Side-chain edits in a minibinder against COQ7

How does a small protein grip a patch of hydrophobic helix bordered by arginines? This site on the ubiquinone biosynthesis protein COQ7, from Gammaproteobacteria, asks a binder to cover nonpolar surface while accommodating charged groups that need water or polar partners.

The target sequence is: MKEIERIIRVDHAGERGAIGIYSAQLIVARVLYKDLVPVLEAMLLHEREHYATFNRLLNSRRIRHCYGLGLWAFGGAVLGTLTALLGRNAIWVCTNSIETTVLHHLEWQLVFLNKHDAEAYAAVLSIKSDEEEHREMGRSNGKESFLYKPIFWLVQRSTEFAIWLSTKL

The starting design, a helical minibinder of 77 residues, is: MDFFDRALDILKELKKNASPSGKIKIEFLISLVKLDKTMVYYSDDEEKFEKAAEKAAKDFKKAYKKFFKQMKKELKQ

In silico complex, binder last:
Amino acid sequence: MKEIERIIRVDHAGERGAIGIYSAQLIVARVLYKDLVPVLEAMLLHEREHYATFNRLLNSRRIRHCYGLGLWAFGGAVLGTLTALLGRNAIWVCTNSIETTVLHHLEWQLVFLNKHDAEAYAAVLSIKSDEEEHREMGRSNGKESFLYKPIFWLVQRSTEFAIWLSTKL
Amino acid sequence: MDFFDRALDILKELKKNASPSGKIKIEFLISLVKLDKTMVYYSDDEEKFEKAAEKAAKDFKKAYKKFFKQMKKELKQ
């Protein structure tokens, strides 16, 4: 089904963006926030595993990747760099915002895939617990304050736009 | 020539005519473009990423220290 292919393509592109975000944050953290390095390394490892999972699924079904894949890598790297420069709390707020937005989309994808595609369902389900863990780390380690609400909102809106655009590319 | 190489060429040209404080700011921007180039090209492959990231971190650290010092100086004025 074309909707199934679109879901796989969108999730694949999203994982490439997440790799960009966490890798950029990791490089800055190795210089500025060494205590965050182990957790960012773990998050990056998870996102690489997720990317590989969707990459294998695209390849086995001969589904084209998103035409904007390089754009998401670029946007992710820029977002990761900027949030890391704003401070350790901006890193956590960014993680919380992204993962909250992504999890919302994964939930409707699972409802749809449960009815239509067991293999794709298993793939999306396999990453959900990692994304929930990442969100909780962002939520629990991030400080809630009025000053960070604009960052949360901007990251959320950017993530929604990127997901929407990925459905068109 | 890709987007990063084009951006770097522009920044290097701007640096030639910049004041001493301007050169520091442009060098910081150059380090960020190189960092993002590293992430875009290598971040999906752990081995390639770790090799490129070491250099990007060293370059960023040097440029950031100069930039932060310069910004503190300007804020006291």

All structures and outcomes here are computed, and none has been checked by experiment.

At the start, binder helix 1 meets target Phe74, helix 2 crosses target Ala24, Ala77 and Thr81, and helix 3 follows the target from Ser23 to Leu32. The loop between helices 2 and 3 faces target Arg16 and Arg48. Each trial edits the running best, initially the starting design, and is compared with it.

1. What does p.Met39Leu/p.Ala53Trp do? Predicted binding is greatly reduced. Binder Met39 in helix 2 lies against target Ser23, Ala24, Ile27 and Ala77, while binder Ala53 in helix 3 also meets Ile27. The variant cannot be placed reliably on the target, so its contacts are unknown. A bulky indole may crowd Ile27, or leucine may fit poorly, but the two effects cannot be separated.

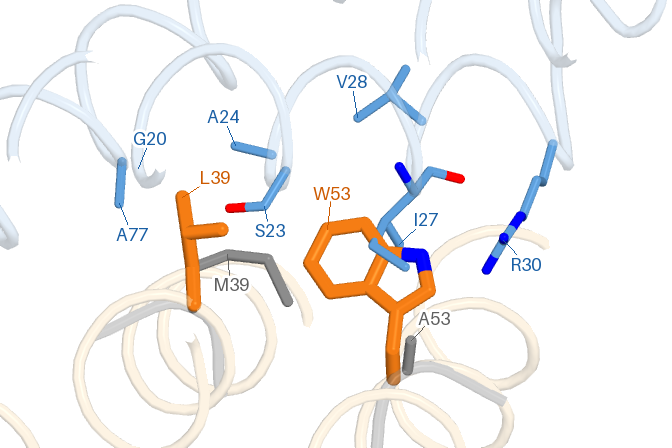
The p.Met39Leu/p.Ala53Trp variant is laid onto the earlier pose near target Ser23, Ala24, Ile27 and Ala77, with old side chains gray, new ones orange and target residues blue. Each close-up shows one of several predicted models, with close polar atoms joined by dashes; some don't hold up in repeat predictions, and the text doesn't count them.

2. How does p.Phe4Met/p.Phe28Trp fare? The pair sharply reduces predicted binding. Binder Phe4 in helix 1 rests on target Phe74, and binder Phe28 in helix 2 on target Leu85. No dependable arrangement emerges after the edits. Both replacements are still hydrophobic, which suggests that shape matters at one or both positions.

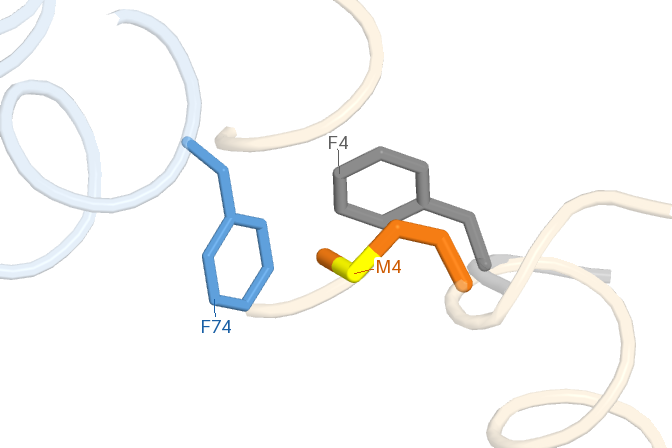
The p.Phe4Met edit is overlaid on the earlier pose beside target Phe74.

3. What follows from p.Ala57Leu? Predicted binding is much reduced. Binder Ala57 in helix 3 only grazes target Ile27 and Val31, and with leucine the position of the binder becomes uncertain. A light contact need not mean a cavity waiting to be filled, and there may be room here for little more than a methyl group.

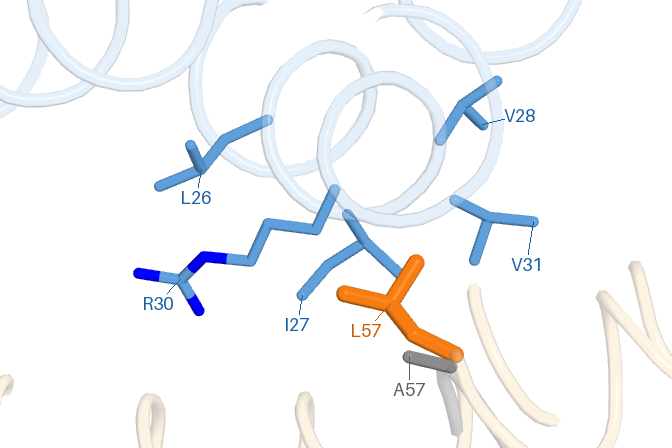
The p.Ala57Leu edit is superimposed on the earlier pose near target Ile27 and Val31.

4. How does the design respond to p.Leu35Tyr? There is a large reduction in predicted binding. Binder Leu35 in helix 2 nestles against target Ala24 and Ile27, whereas the tyrosine variant has no trustworthy placement. Its longer, rigid side chain may crowd this nonpolar spot or bury a hydroxyl without a partner.

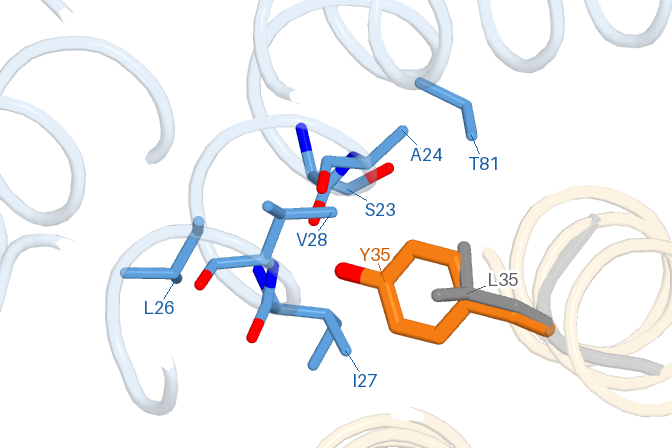
The p.Leu35Tyr edit is set on the earlier pose among target Ala24, Ile27, Val28 and Thr81.

5. What is the effect of p.Val40Met? It strongly reduces predicted binding, and the starting design remains the running best. Binder Val40 in helix 2 touches target Phe74 and hydrogen-bonds through its backbone to target Arg16. Methionine could in principle keep that bond, but the modelled complex is too uncertain to show what goes amiss.

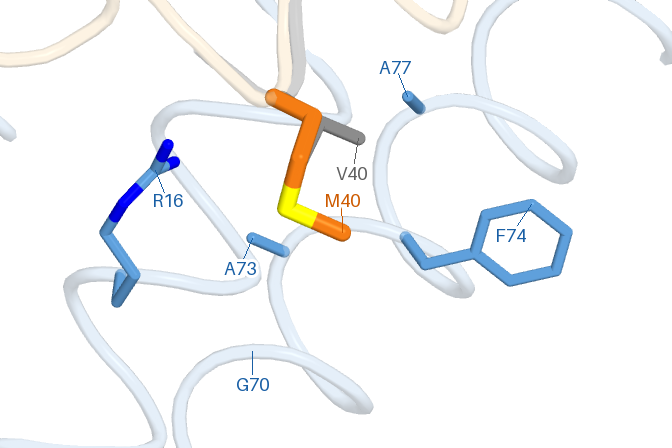
The p.Val40Met edit is overlaid on the earlier pose near target Arg16, Ala73 and Phe74.

6. What happens with p.Asp44Leu? Predicted binding is greatly improved, and the edit is carried forward. In the binder loop, Asp44 lies against only target Arg16. Leucine keeps that contact, reaches target Ile19 and Tyr51, and gains a backbone hydrogen bond to target Arg48, although binder Glu46 loses its packing against Arg48. The gain probably comes from covering nonpolar surface, which includes the carbon stem of an arginine.

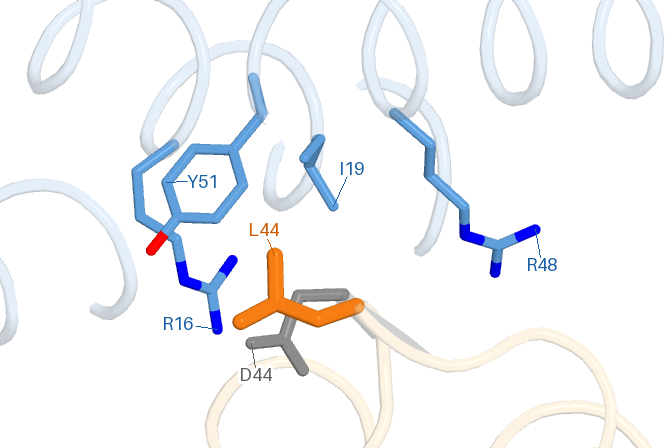
The p.Asp44Leu edit is shown with target Arg16, Ile19, Arg48 and Tyr51.

7. Where does p.Glu46Gln lead? Predicted binding is sharply reduced. Binder Glu46 in helix 3 now just brushes target Arg48, yet the glutamine variant finds no reliable position. So slight a contact does not explain so large an effect. Since the edit removes a negative charge while keeping the shape, longer-range attraction to the target's arginines may be involved.

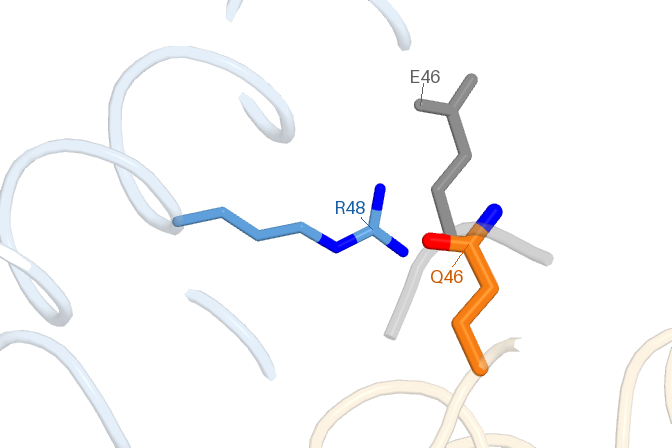
The p.Glu46Gln edit is laid onto the earlier pose beside target Arg48.

8. What comes of p.Ser43Tyr? The edit greatly reduces predicted binding. Ser43 in the binder loop hydrogen-bonds to target Arg16 and, through its backbone, to target Arg48. With tyrosine, the interface is poorly defined. Both residues carry a hydroxyl, but tyrosine holds it much farther out, on a ring that probably does not fit between the arginines.

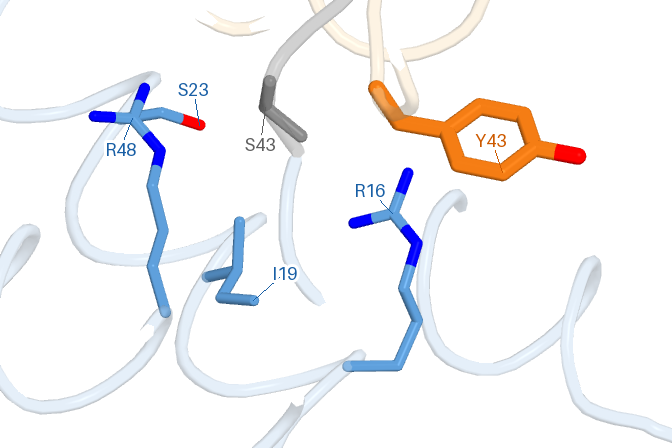
The p.Ser43Tyr edit is superimposed on the earlier pose near target Arg16, Ile19 and Arg48.

9. How does p.Glu46Ser/p.Ala53Gly compare? Its predicted binding is far reduced. In binder helix 3, Glu46 skims target Arg48 and Ala53 sits against target Ile27, while the variant gives no credible arrangement to inspect. Serine removes a charge, and glycine removes a contacting methyl group and tends to loosen helices. Either edit, or both, could be responsible.

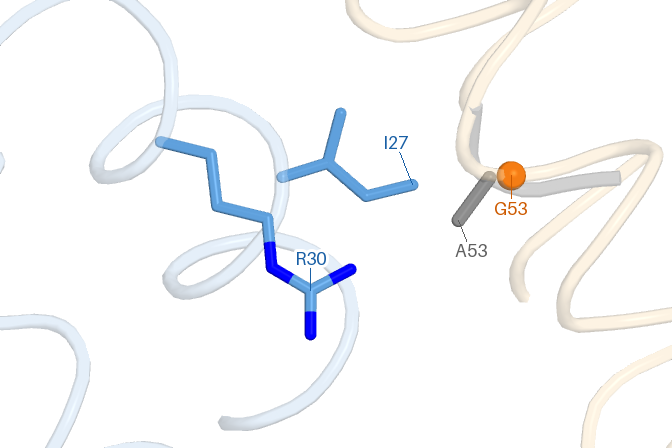
The p.Ala53Gly edit is set on the earlier pose near target Ile27 and Arg30.

10. What results from p.Phe28His/p.Glu46Gly? Predicted binding is heavily reduced, and the binder's placement becomes doubtful. Histidine puts a more polar ring where binder Phe28 meets target Leu85, and glycine removes the charge of binder Glu46 near target Arg48. Every replacement of Glu46 so far has fared badly, but only the glutamine trial isolates that position.

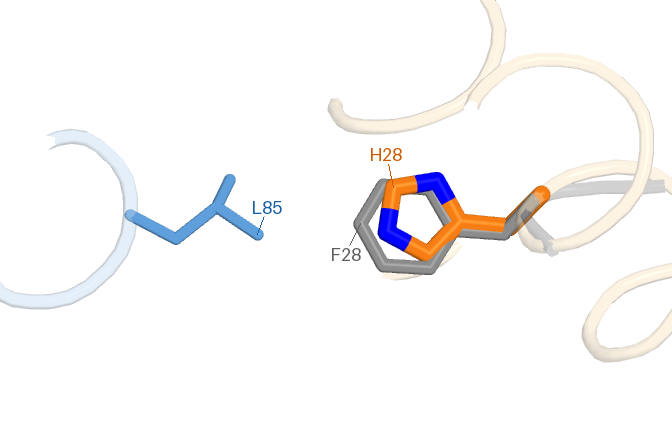
The p.Phe28His edit is overlaid on the earlier pose beside target Leu85.

11. What does p.Leu35Tyr do now that the binder carries Leu44? Once more, predicted binding is greatly reduced. Binder Leu35 still contacts target Ala24 and Ile27, and tyrosine again leaves the complex unsettled. The same result with either loop residue suggests a local mismatch at position 35.

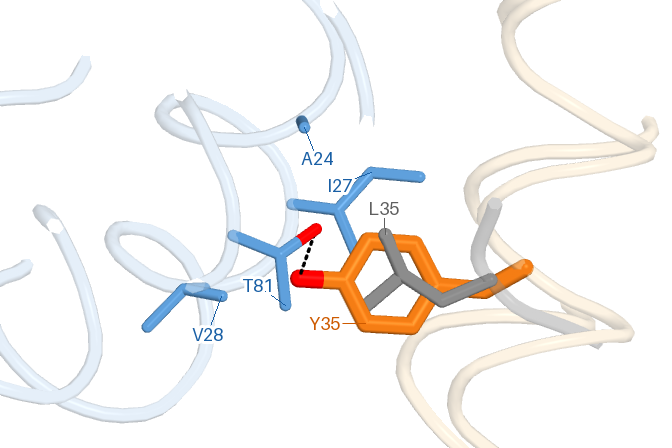
The p.Leu35Tyr edit appears with target Ala24, Ile27, Val28 and Thr81.

12. How does p.Leu44Tyr turn out? Predicted binding is reduced. Binder Leu44 touches target Arg16, Ile19 and Tyr51, but tyrosine keeps only Arg16 and also loses the backbone hydrogen bond to target Arg48. Elsewhere, binder Glu46 regains its packing against Arg48, and binder Phe28 parts from target Leu85. The rigid ring seems unable to follow the surface that leucine covers.

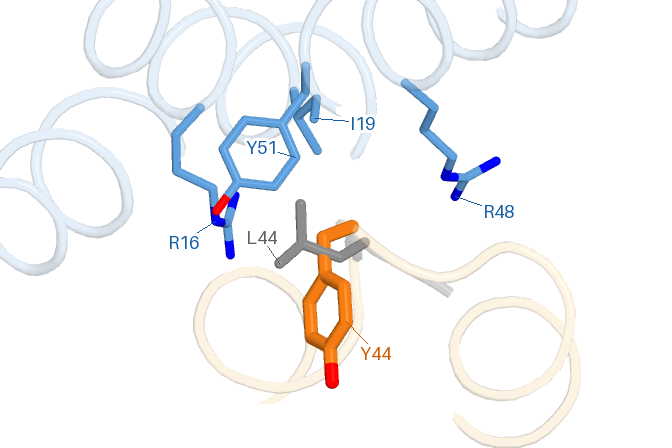
The p.Leu44Tyr edit is drawn among target Arg16, Ile19, Arg48 and Tyr51.

13. What is the outcome of p.Phe60His? A large reduction in predicted binding follows. Binder Phe60 in helix 3 sits in a hydrophobic cluster of target Val28, Val31, Leu32 and Leu85. The histidine variant cannot be positioned with any certainty. Its smaller ring has nitrogens that are costly to take out of water, and these target side chains offer no hydrogen bonds in return, which plausibly explains the loss.

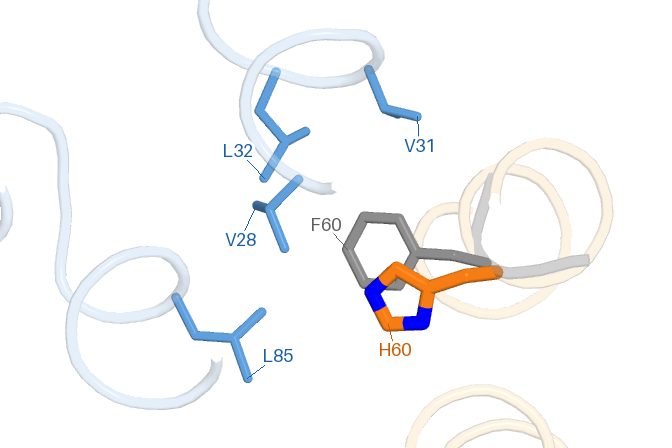
The p.Phe60His edit is laid onto the earlier pose among target Val28, Val31, Leu32 and Leu85.

14. How does p.Phe4Ile affect the design? It reduces predicted binding by a wide margin. Binder Phe4 lies against the ring of target Phe74, and the isoleucine variant yields no dependable contacts. Together with the earlier pair that included methionine here, this suggests that a flat aromatic ring suits the position better than an aliphatic chain.

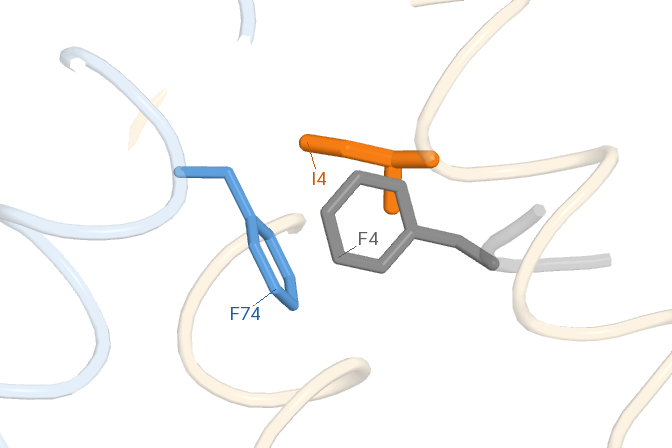
The p.Phe4Ile edit is shown beside target Phe74.

15. What happens with p.Met39Val/p.Phe68Arg? Predicted binding is much improved, and both edits join the running best. Binder Val39 keeps methionine's contacts with target Ser23, Ala24 and Ala77, and trades target Ile27 for Gly20. Binder Asp36 loses contact with target Val78, binder Phe49 with target Leu26, and binder Leu44 gives up its backbone bond to target Arg48. Compact valine may sit better against the small target residues. Binder position 68 in helix 3 makes no lasting target contact before or after, but it could act indirectly, so neither edit can take the credit alone.

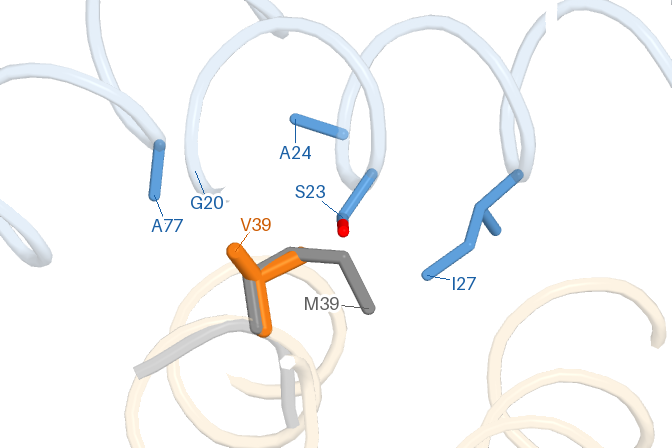
The p.Met39Val edit appears with target Gly20, Ser23, Ala24, Ile27 and Ala77.

16. What does p.Val40Gln bring? Predicted binding is essentially unchanged, so the binder keeps Val40. Glutamine retains the backbone bond to target Arg16 and the contacts with target Ala73 and Phe74, and adds hydrogen bonds to the target backbone at Gly70 and Phe74. Binder Phe49 also reaches the target's own Leu44. The new bonds may only repay the cost of taking an amide out of water. Methionine, of similar length, fared far worse, though in an earlier design.

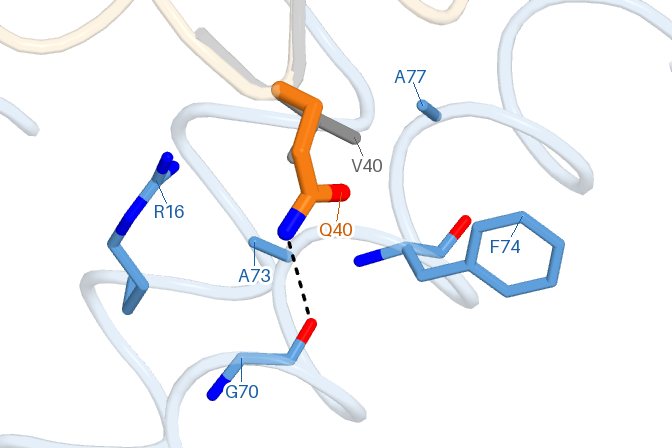
The p.Val40Gln edit is drawn with target Arg16, Gly70, Ala73 and Phe74.

17. How does p.Leu44Glu fare? It leaves predicted binding about unchanged, and the binder retains Leu44. Glutamate gives up target Ile19, but still lies along target Arg16 and Tyr51 and forms a salt bridge with Arg16. That pairing may offset the lost nonpolar contact. Aspartate has the same charge yet, like tyrosine, misses Tyr51, so reach and fit seem to matter more than charge alone.

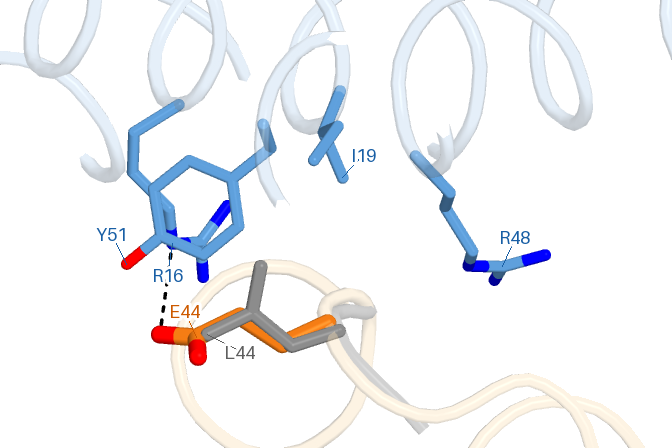
The p.Leu44Glu edit is shown among target Arg16, Ile19, Arg48 and Tyr51.

The best design overall carries p.Met39Val/p.Asp44Leu/p.Phe68Arg. Its predicted binding is greatly improved over the start, and its interface is modelled with confidence.

Its sequence is: MDFFDRALDILKELKKNASPSGKIKIEFLISLVKLDKTVVYYSLDEEKFEKAAEKAAKDFKKAYKKFRKQMKKELKQ

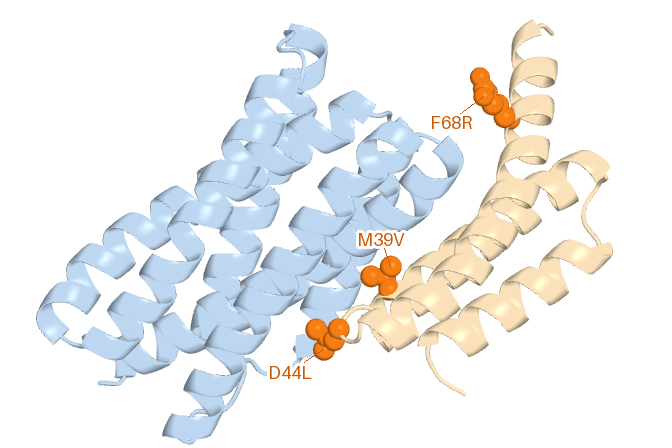
The whole final complex is shown with the target pale blue, the binder pale orange and the side chains that differ from the start as orange spheres.

What, then, does this target want from a binder? The predictions favor closely fitted nonpolar side chains across the helices: binder Phe4 against target Phe74, binder Leu35 against target Ala24 and Ile27, and binder Phe60 among target Val28, Val31, Leu32 and Leu85. They favor a small residue at binder position 57. Binder Phe28, Ala53 and Val39, the last together with Arg68, have support only from paired edits.

Near the target's arginines, the predictions favor a small hydrogen-bonding serine at binder position 43, glutamate at 46, and a side chain at 44 that reaches both target Arg16 and Tyr51, whether leucine or glutamate. Binder position 40 accepts valine or glutamine. The modelled hydrogen bond from binder Asp36 to target Thr81 and the salt bridge from binder Glu50 to target Arg30 persist, though no trial tests them.

The predictions weigh against tyrosine at binder positions 35, 43 and 44, leucine at 57, methionine at 40, histidine at 60, isoleucine at 4 and loss of the charge at 46. Overall, they favor matching the shape of each patch over simply adding bulk or hydrophobicity.